# A Minibinder for a Bacterial Aspartic Protease, Side Chain by Side Chain

A leucine sat in a short loop of the target, between a glycine and a lysine, and side chains from the binder's third and fourth helices gathered around it. The target was a retroviral-like aspartic protease from a Spirochaetota bacterium, and the binder was a helical miniprotein of 63 residues. No binding was measured; all structures and outcomes here were computed predictions.

Target sequence: MKQKYHLPCINRYGEVIMALLEKEVTIKGLKGSKIVRALFDSGASYSCIRRSVAEQISMLEQLEEPMEFATADEGTYVRADHVVHLSFFFPDTKRRFTDEFMVLETLSEDLIIGAVTMQKWKIRLDFDTEEVLYDKKMHKLRL

Starting binder: SIERLKEEMLKFLSGDEKRQEEFLKALGGSEEELRKALYEVVKDAPPKVQNRAYRLYEAVVFQ

Here is the predicted structure of the unmutated complex.
Amino acid sequence: MKQKYHLPCINRYGEVIMALLEKEVTIKGLKGSKIVRALFDSGASYSCIRRSVAEQISMLEQLEEPMEFATADEGTYVRADHVVHLSFFFPDTKRRFTDEFMVLETLSEDLIIGAVTMQKWKIRLDFDTEEVLYDKKMHKLRL
Amino acid sequence: SIERLKEEMLKFLSGDEKRQEEFLKALGGSEEELRKALYEVVKDAPPKVQNRAYRLYEAVVFQ
Repeated sequence: MKQKYHLPCINRYGEVIMALLEKEVTIKGLKGSKIVRALFDSGASYSCIRRSVAEQISMLEQLEEPMEFATADEGTYVRADHVVHLSFFFPDTKRRFTDEFMVLETLSEDLIIGAVTMQKWKIRLDFDTEEVLYDKKMHKLRL
Repeated sequence: SIERLKEEMLKFLSGDEKRQEEFLKALGGSEEELRKALYEVVKDAPPKVQNRAYRLYEAVVFQ
């Protein structure tokens, strides 16, 4: 049964702490591209993708060893035995972001962007404004 | 890195001069044309080969 309330992030004072932000992104792989709903989840160590989505855009590689990683629900772990290498793009820039995504058989979101991917690309979550923050330029020219 | 992509794909297509020529033409085309040509070269290869090819392609288009 899927619950209707979001209580996975409750501090010791009983307050709900929202750690999840959603944003539309375009993902691209060898077979093509797709616009998906991505969940930015600082509680997940690694990024993941639903298998049915991953198969549409790329080929899955079997891991020699299954991987376990945390999700937004503290103490919850998932296991993956396939991985896919993908690019993703925010709607307002052509900047290419890329990482490996763990393939999950069932996932309510199309795509989860985890902490390692966010650290790699300096993507930040601003929970006060409910925004996903990223640099739209790859190269700089000193002002 | 375009040289590496070129070398790997021409090696994969060894003995098939027509497909080699078609791939070489795609190197001068758009990003999408190159991706489609790459997929046609490796679509029946093992996933490791496919993923390696895609990473080489990314190095070409990644800026």

That leucine was the target's Leu30, and the binder met it with Arg35, Leu38, Tyr39, Gln50 and Tyr54. The binder's fourth helix also ran past the target's Met59 and Glu61 and across a strand bearing His85 and Ser87. Each step mutated the binder, starting from the best design so far, and was ranked against that design.

## 1. Leucine 38 to alanine, tyrosine 54 to phenylalanine

Changing leucine 38 to alanine and tyrosine 54 to phenylalanine gave a design that ranked higher, and both mutations were kept. In the third helix, Leu38 had rested against the target's Leu30, which alanine only grazed. In the fourth, position 54 lost its hydroxyl and its hydrogen bond to the backbone of the target's Lys28. The ring still lay against the target's Gly29, Leu30 and His85, and now Lys28 and Leu86 too. A nonpolar ring may have suited this spot better, but neither mutation was tested alone.

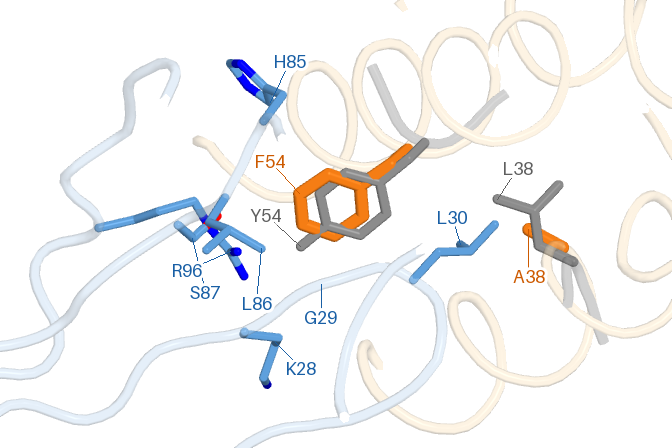
Tyrosine 54 to phenylalanine and leucine 38 to alanine, with old side chains gray, new ones orange, and target residues, including Lys28, Leu30 and His85, blue. Here and below, any dashes link polar atoms that lie close in one sampled model; the text counts only contacts that most of the models share.

## 2. Arginine 35 to lysine, arginine 55 to methionine

With arginine 35 to lysine and arginine 55 to methionine, the design ranked far lower and was dropped. It could not be placed reliably on the target. Arg35 had hydrogen-bonded to the target's backbone at Leu30 and Lys31, while Arg55 had engaged the target's His85 and formed a salt bridge with its Glu100. Lysine lacks arginine's broad hydrogen-bonding head and methionine has no charge, so either could have been responsible.

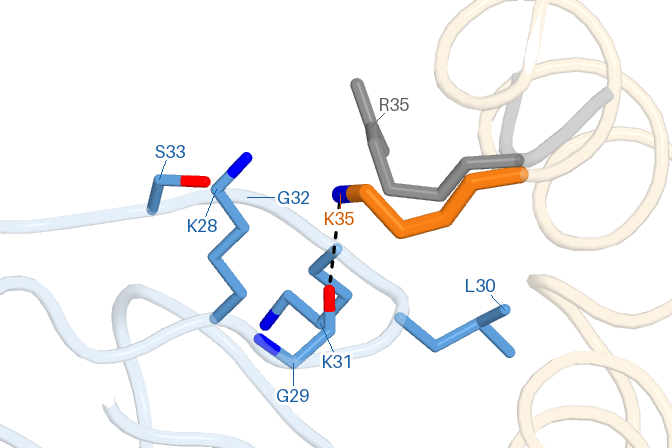
Arginine 35 to lysine, beside the target's Lys28, Leu30 and Lys31.

## 3. Asparagine 51 to glutamine

Asparagine 51 to glutamine ranked higher and was carried forward. From the fourth helix, Asn51 had hydrogen-bonded to the target's Glu61. Glutamine leaned against that residue instead and made hydrogen bonds to the target's Ser58 and the backbone of its His85. The extra methylene probably let the same amide reach better partners.

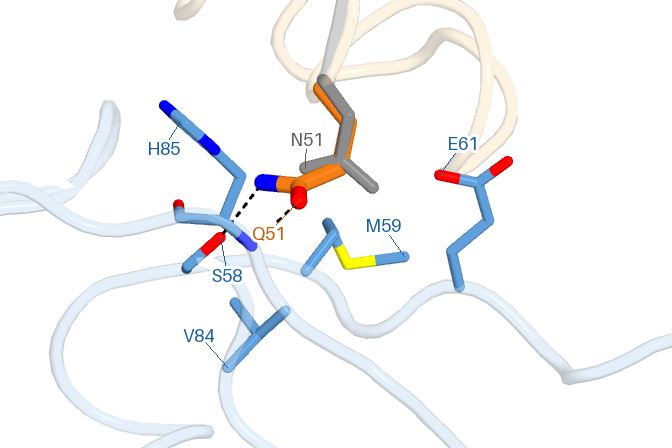
Asparagine 51 to glutamine, among the target's Ser58, Glu61 and His85.

## 4. Arginine 55 to leucine

Arginine 55 to leucine ranked much lower, so arginine stayed. Leucine still touched the target's His85 but could not form the salt bridge to its Glu100. The binder's Gln51 also lost its hydrogen bond to the target's Ser58, while the binder's Val61 gained contact with the target's Arg96. Nonpolar contact alone was apparently too little at position 55.

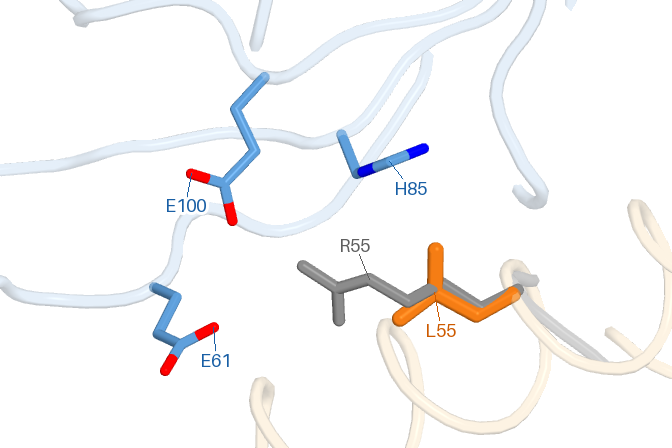
Arginine 55 to leucine, near the target's Glu61, His85 and Glu100.

## 5. Glutamine 50 to glutamate

Mutating glutamine 50 to glutamate produced a design that ranked far lower and was set aside. Gln50, early in the fourth helix, had lain against the target's Met59. A charge beside that nonpolar side chain may have been costly in this design, but there was no dependable model of the complex to confirm it.

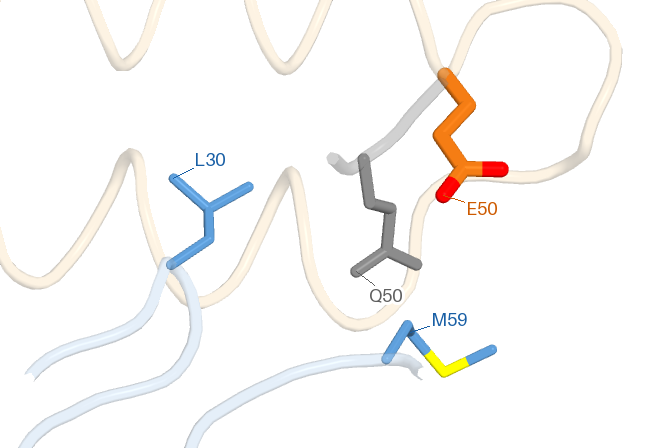
Glutamine 50 to glutamate, overlaid on the earlier design's pose beside the target's Leu30 and Met59.

## 6. Mutations at positions 38, 54, 55 and 62

This step combined alanine 38 to proline, phenylalanine 54 to asparagine, arginine 55 to leucine and phenylalanine 62 to histidine, and it ranked far lower. Its placement was uncertain, and nothing was kept. Proline tends to break helices, asparagine removed the ring beside the target's Leu30, and histidine put a more polar group where Phe62 had met the target's Arg96 and Trp121. Any could have added to the harm already seen with Leu55.

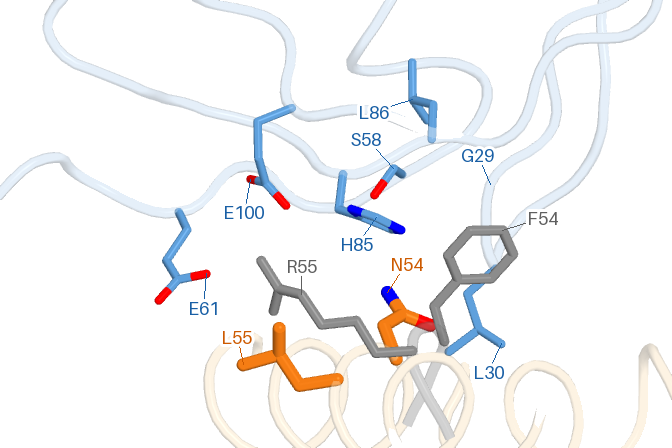
Phenylalanine 54 to asparagine and arginine 55 to leucine, superimposed on the earlier pose near the target's Leu30, His85 and Glu100.

## 7. Glutamine 50 to glutamate, arginine 55 to leucine

Paired together, glutamine 50 to glutamate and arginine 55 to leucine ranked far lower and were discarded. The original residues had contacted the target's Met59, His85 and Glu100, whereas the variant found no convincing position. Each mutation had fared badly alone, and neither rescued the other.

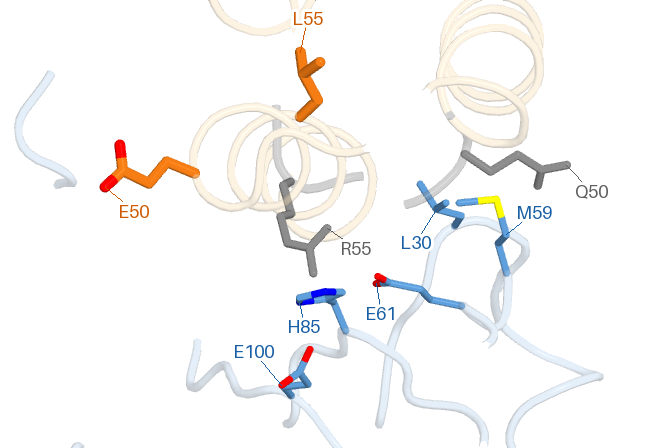
Arginine 55 to leucine and glutamine 50 to glutamate, with the target's Met59, His85 and Glu100.

## 8. Glutamate 32 to aspartate, arginine 35 to lysine

The design with glutamate 32 to aspartate and arginine 35 to lysine ranked much lower and was not retained. Both third-helix mutations preserved charge, yet the binding mode became unclear. Glu32 had only brushed the target's Lys28, so the likelier cause was disturbing Arg35's hydrogen bonds to the target loop, although Lys35 was never tested alone.

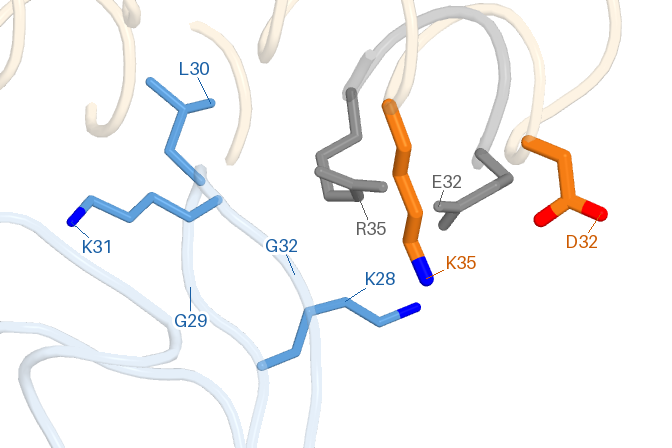
Arginine 35 to lysine and glutamate 32 to aspartate, laid over the earlier pose by the target's Lys28, Leu30 and Lys31.

## 9. Glycine 28 to asparagine

Glycine 28 to asparagine ranked far lower, and glycine remained. This second-helix position made no lasting contact with the target before or after, although the binder's Glu31 gained a salt bridge to the target's Lys28. The contacts did not explain the result.

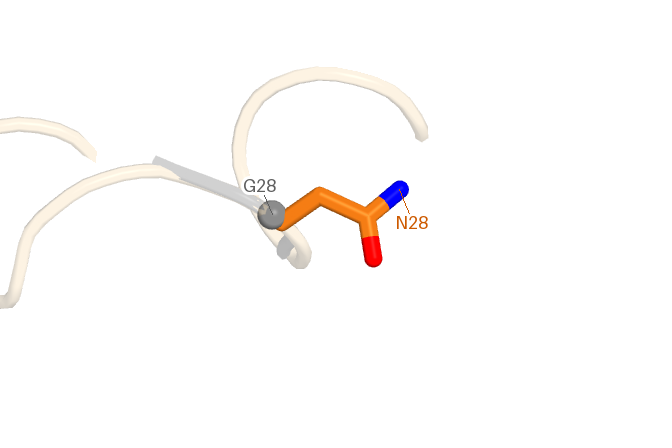
Glycine 28 to asparagine, with no target residue near enough to draw.

## 10. Arginine 55 to phenylalanine, glutamate 58 to alanine

After arginine 55 to phenylalanine and glutamate 58 to alanine, the binder ranked far lower, and neither was adopted. No trustworthy complex emerged. Phenylalanine could not replace the salt bridge to the target's Glu100, nor alanine the hydrogen bonds to its His85 and Ser87. Losing these polar links to the target's strands was a plausible cause.

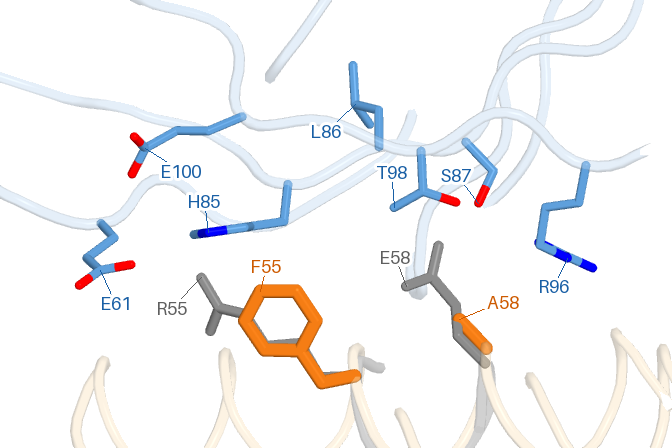
Glutamate 58 to alanine and arginine 55 to phenylalanine, with the target's His85, Ser87 and Glu100.

## 11. Mutations at positions 35, 47, 54 and 63

Arginine 35 to glutamate, proline 47 to glutamate, phenylalanine 54 to tryptophan and glutamine 63 to tyrosine together ranked far lower, and all were dropped. They reversed a charge beside the target's Leu30 loop, replaced a proline lying against its Met59, and enlarged the central ring. The terminal Gln63 had hardly reached the target. With no reliable placement, the blame could not be apportioned.

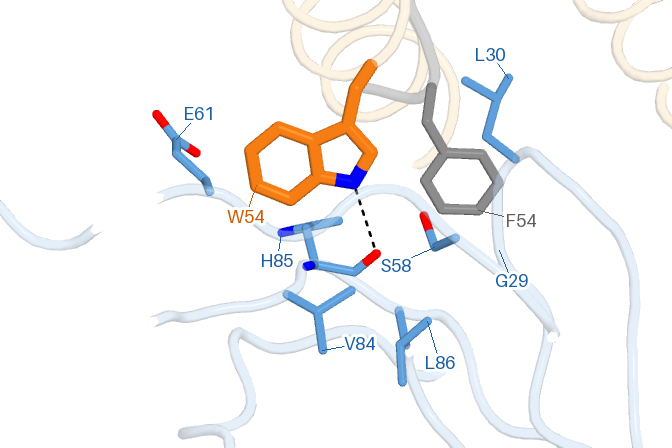
Phenylalanine 54 to tryptophan, with the target's Leu30, His85 and Leu86.

## 12. Phenylalanine 54 to tyrosine, arginine 55 to leucine

Phenylalanine 54 to tyrosine with arginine 55 to leucine ranked much lower, leaving the best design so far unchanged. The variant had no well-defined position on the target. Tyrosine had fitted in the starting design, so suspicion fell mainly on losing Arg55's salt bridge, though the restored hydroxyl may have contributed.

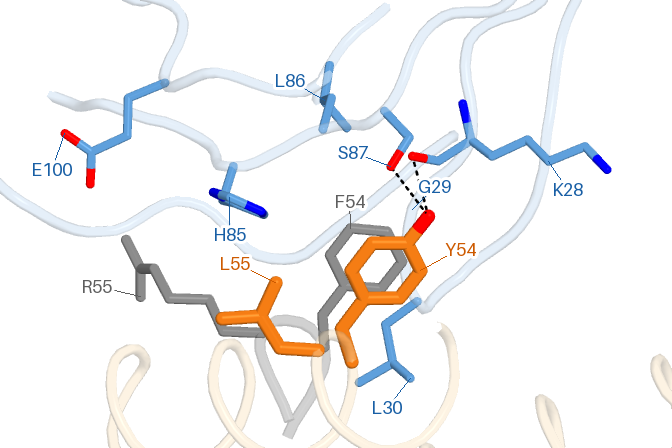
Phenylalanine 54 to tyrosine and arginine 55 to leucine, near the target's Lys28, His85 and Glu100.

## 13. Serine 14 to lysine

Serine 14 to lysine ranked lower and was left behind. Neither residue in this binder loop touched the target consistently. The binder's Gln51 gained a hydrogen bond to the backbone of the target's Met59, which offered no explanation for the decline.

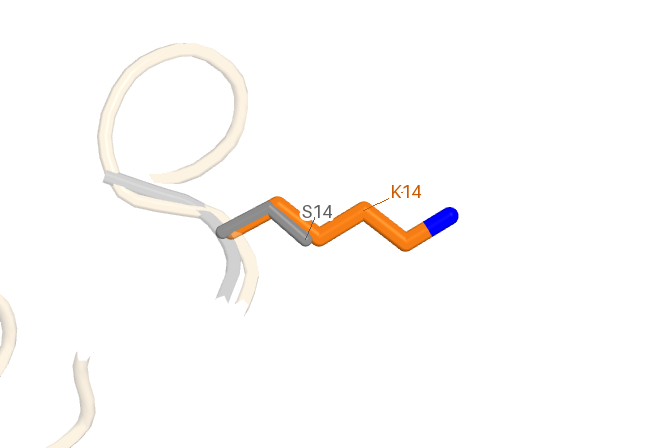
Serine 14 to lysine, too far from the target for any of its residues to appear.

## 14. Glutamine 50 to methionine

When glutamine 50 was changed to methionine, the design ranked far lower and was rejected. A nonpolar side chain might have seemed a natural neighbour for the target's Met59, but the predicted complex became unreliable. Glutamine's contact with Met59 did not reveal why.

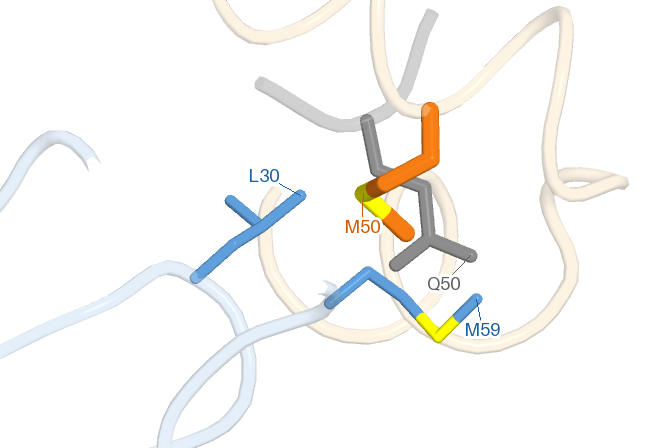
Glutamine 50 to methionine, placed on the earlier pose next to the target's Leu30 and Met59.

## 15. Mutations at positions 19, 45, 50 and 62

This step combined arginine 19 to lysine, alanine 45 to glutamine, glutamine 50 to glutamate and phenylalanine 62 to threonine, and it ranked far higher. All four were carried forward.

The binder's Glu50 nestled against the target's Leu30 and Met59 and hydrogen-bonded to the latter's backbone. Thr62 exchanged phenylalanine's contact with the target's Arg96 and Trp121 for a hydrogen bond to Arg96. Gln45, in a binder loop, skimmed the target's Met59, while position 19 remained away from the interface. Elsewhere, the binder's Ala38, Pro47 and Gln51 settled against the target's Leu30, Leu60 and His85, respectively.

Glu50 alone had ranked far lower, so its effect evidently depended on its companions. The helices may have seated more closely, but no single mutation could be credited.

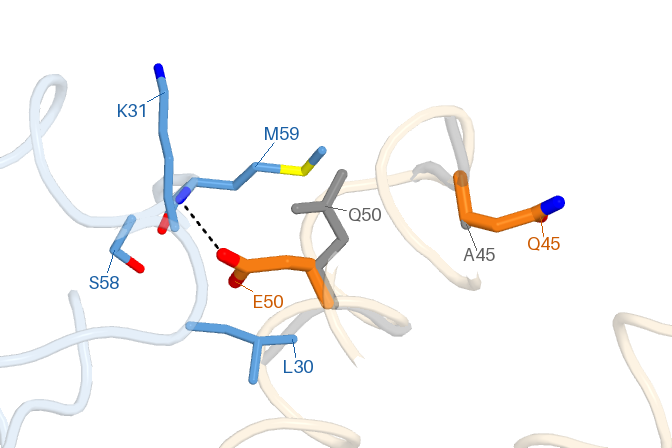
Glutamine 50 to glutamate and alanine 45 to glutamine, beside the target's Leu30, Ser58 and Met59.

## 16. Phenylalanine 54 to isoleucine

Phenylalanine 54 to isoleucine ranked far lower, so the ring stayed. Phe54 had spanned from the target's Lys28, Gly29 and Leu30 to its His85 and Leu86, and the variant could not be positioned with confidence. Isoleucine is also hydrophobic, but its shorter, branched shape probably could not fill that space.

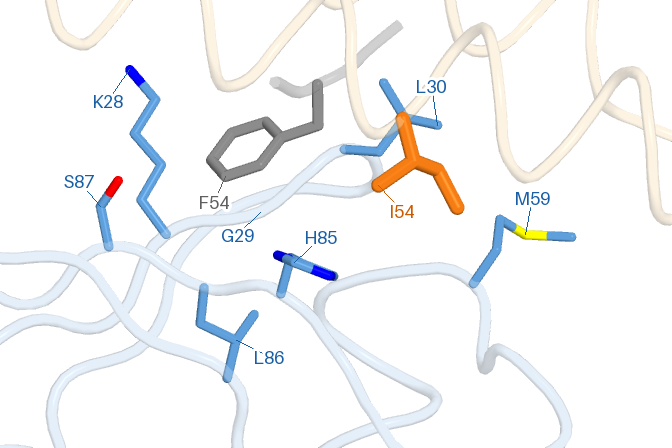
Phenylalanine 54 to isoleucine, among the target's Gly29, Leu30, His85 and Leu86.

## 17. Glutamine 51 to alanine

With glutamine 51 to alanine, the design ranked lower and was not kept. Alanine lost the hydrogen bonds to the target's Ser58 and His85 backbone, lost contact with its Val84, and scarcely reached its Glu61. The binder's Glu50 picked up the target's Ser58, and its Glu58 touched the target's Arg96, which may have softened the loss.

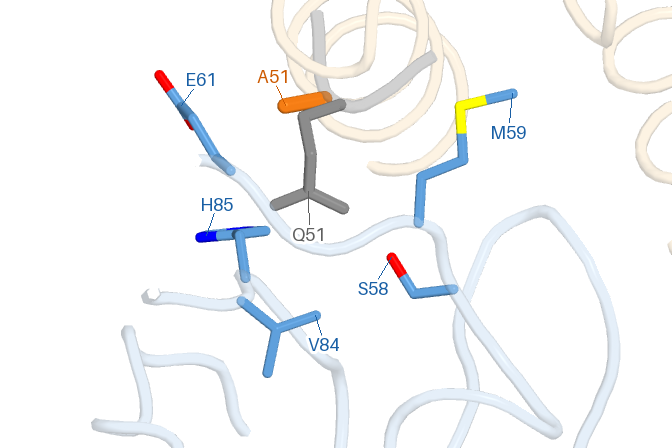
Glutamine 51 to alanine, near the target's Ser58, Glu61, Val84 and His85.

## 18. Tyrosine 57 to glutamine

Tyrosine 57 to glutamine ranked much lower, and tyrosine was retained. From the fourth helix, its ring had rested on the target's Leu30. The variant yielded no credible arrangement, perhaps because a flexible polar side chain covered that leucine poorly.

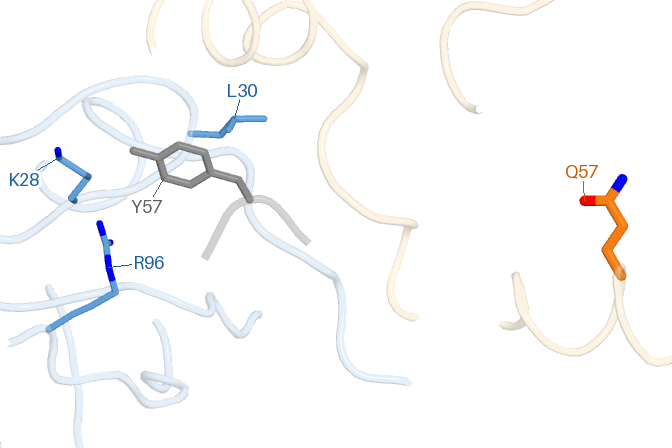
Tyrosine 57 to glutamine, overlaid on the earlier pose with the target's Lys28, Leu30 and Arg96.

## 19. Proline 46 to aspartate

Proline 46 to aspartate ranked about level with the best design so far and did not replace it. This loop proline had only grazed the target's Met59, and aspartate made no persistent contact. The binder's Pro47 and Gln51 lost their packing against the target's Leu60 and Glu61, respectively, apparently at little cost.

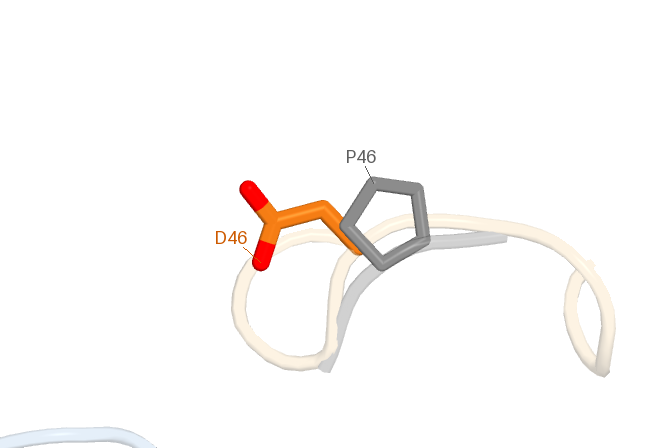
Proline 46 to aspartate, with no target residue within drawing range.

## What this target wanted from a binder

The best design overall came from step 15 and included the mutations from steps 1 and 3. It ranked far higher than the start, and its interface was predicted with confidence.

Final binder: SIERLKEEMLKFLSGDEKKQEEFLKALGGSEEELRKAAYEVVKDQPPKVEQRAFRLYEAVVTQ

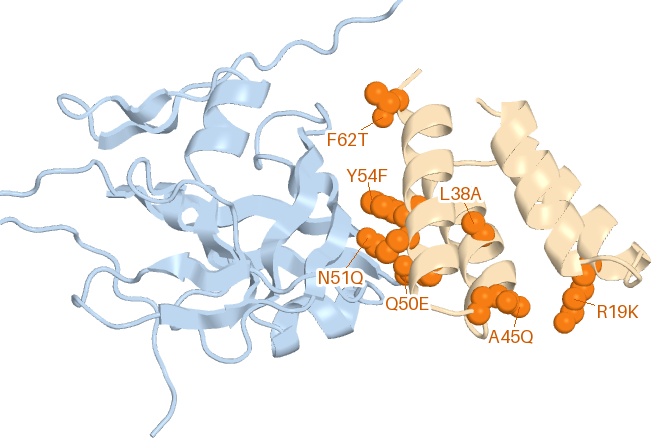
The whole final complex, with the target pale blue, the binder pale orange, and side chains that differ from the start as orange spheres.

The predictions favored aromatic cover for the target's Leu30, especially from the binder's Phe54 and Tyr57, with Tyr39 and a small Ala38 alongside. Arg35 held the backbone of that target loop, and every variant replacing it ranked far lower, though each carried other mutations.

Around this patch, the predictions favored polar side chains with enough reach. The binder's Gln51 linked the target's Ser58 and His85 and outranked both asparagine and alanine. Its Arg55 paired with the target's Glu61 and Glu100 in the final model. Its Glu58 hydrogen-bonded to the target's His85 and Ser87, and its Glu31 and Thr62 engaged the target's Arg96, although none of those three was tested alone.

The predictions argued against a nonpolar residue at binder position 55, against losing the ring at 54 or 57, and against assuming that positions outside the interface, such as 14 and 28, were free to change. At position 50, they disfavored methionine and favored glutamate only in the company of other mutations.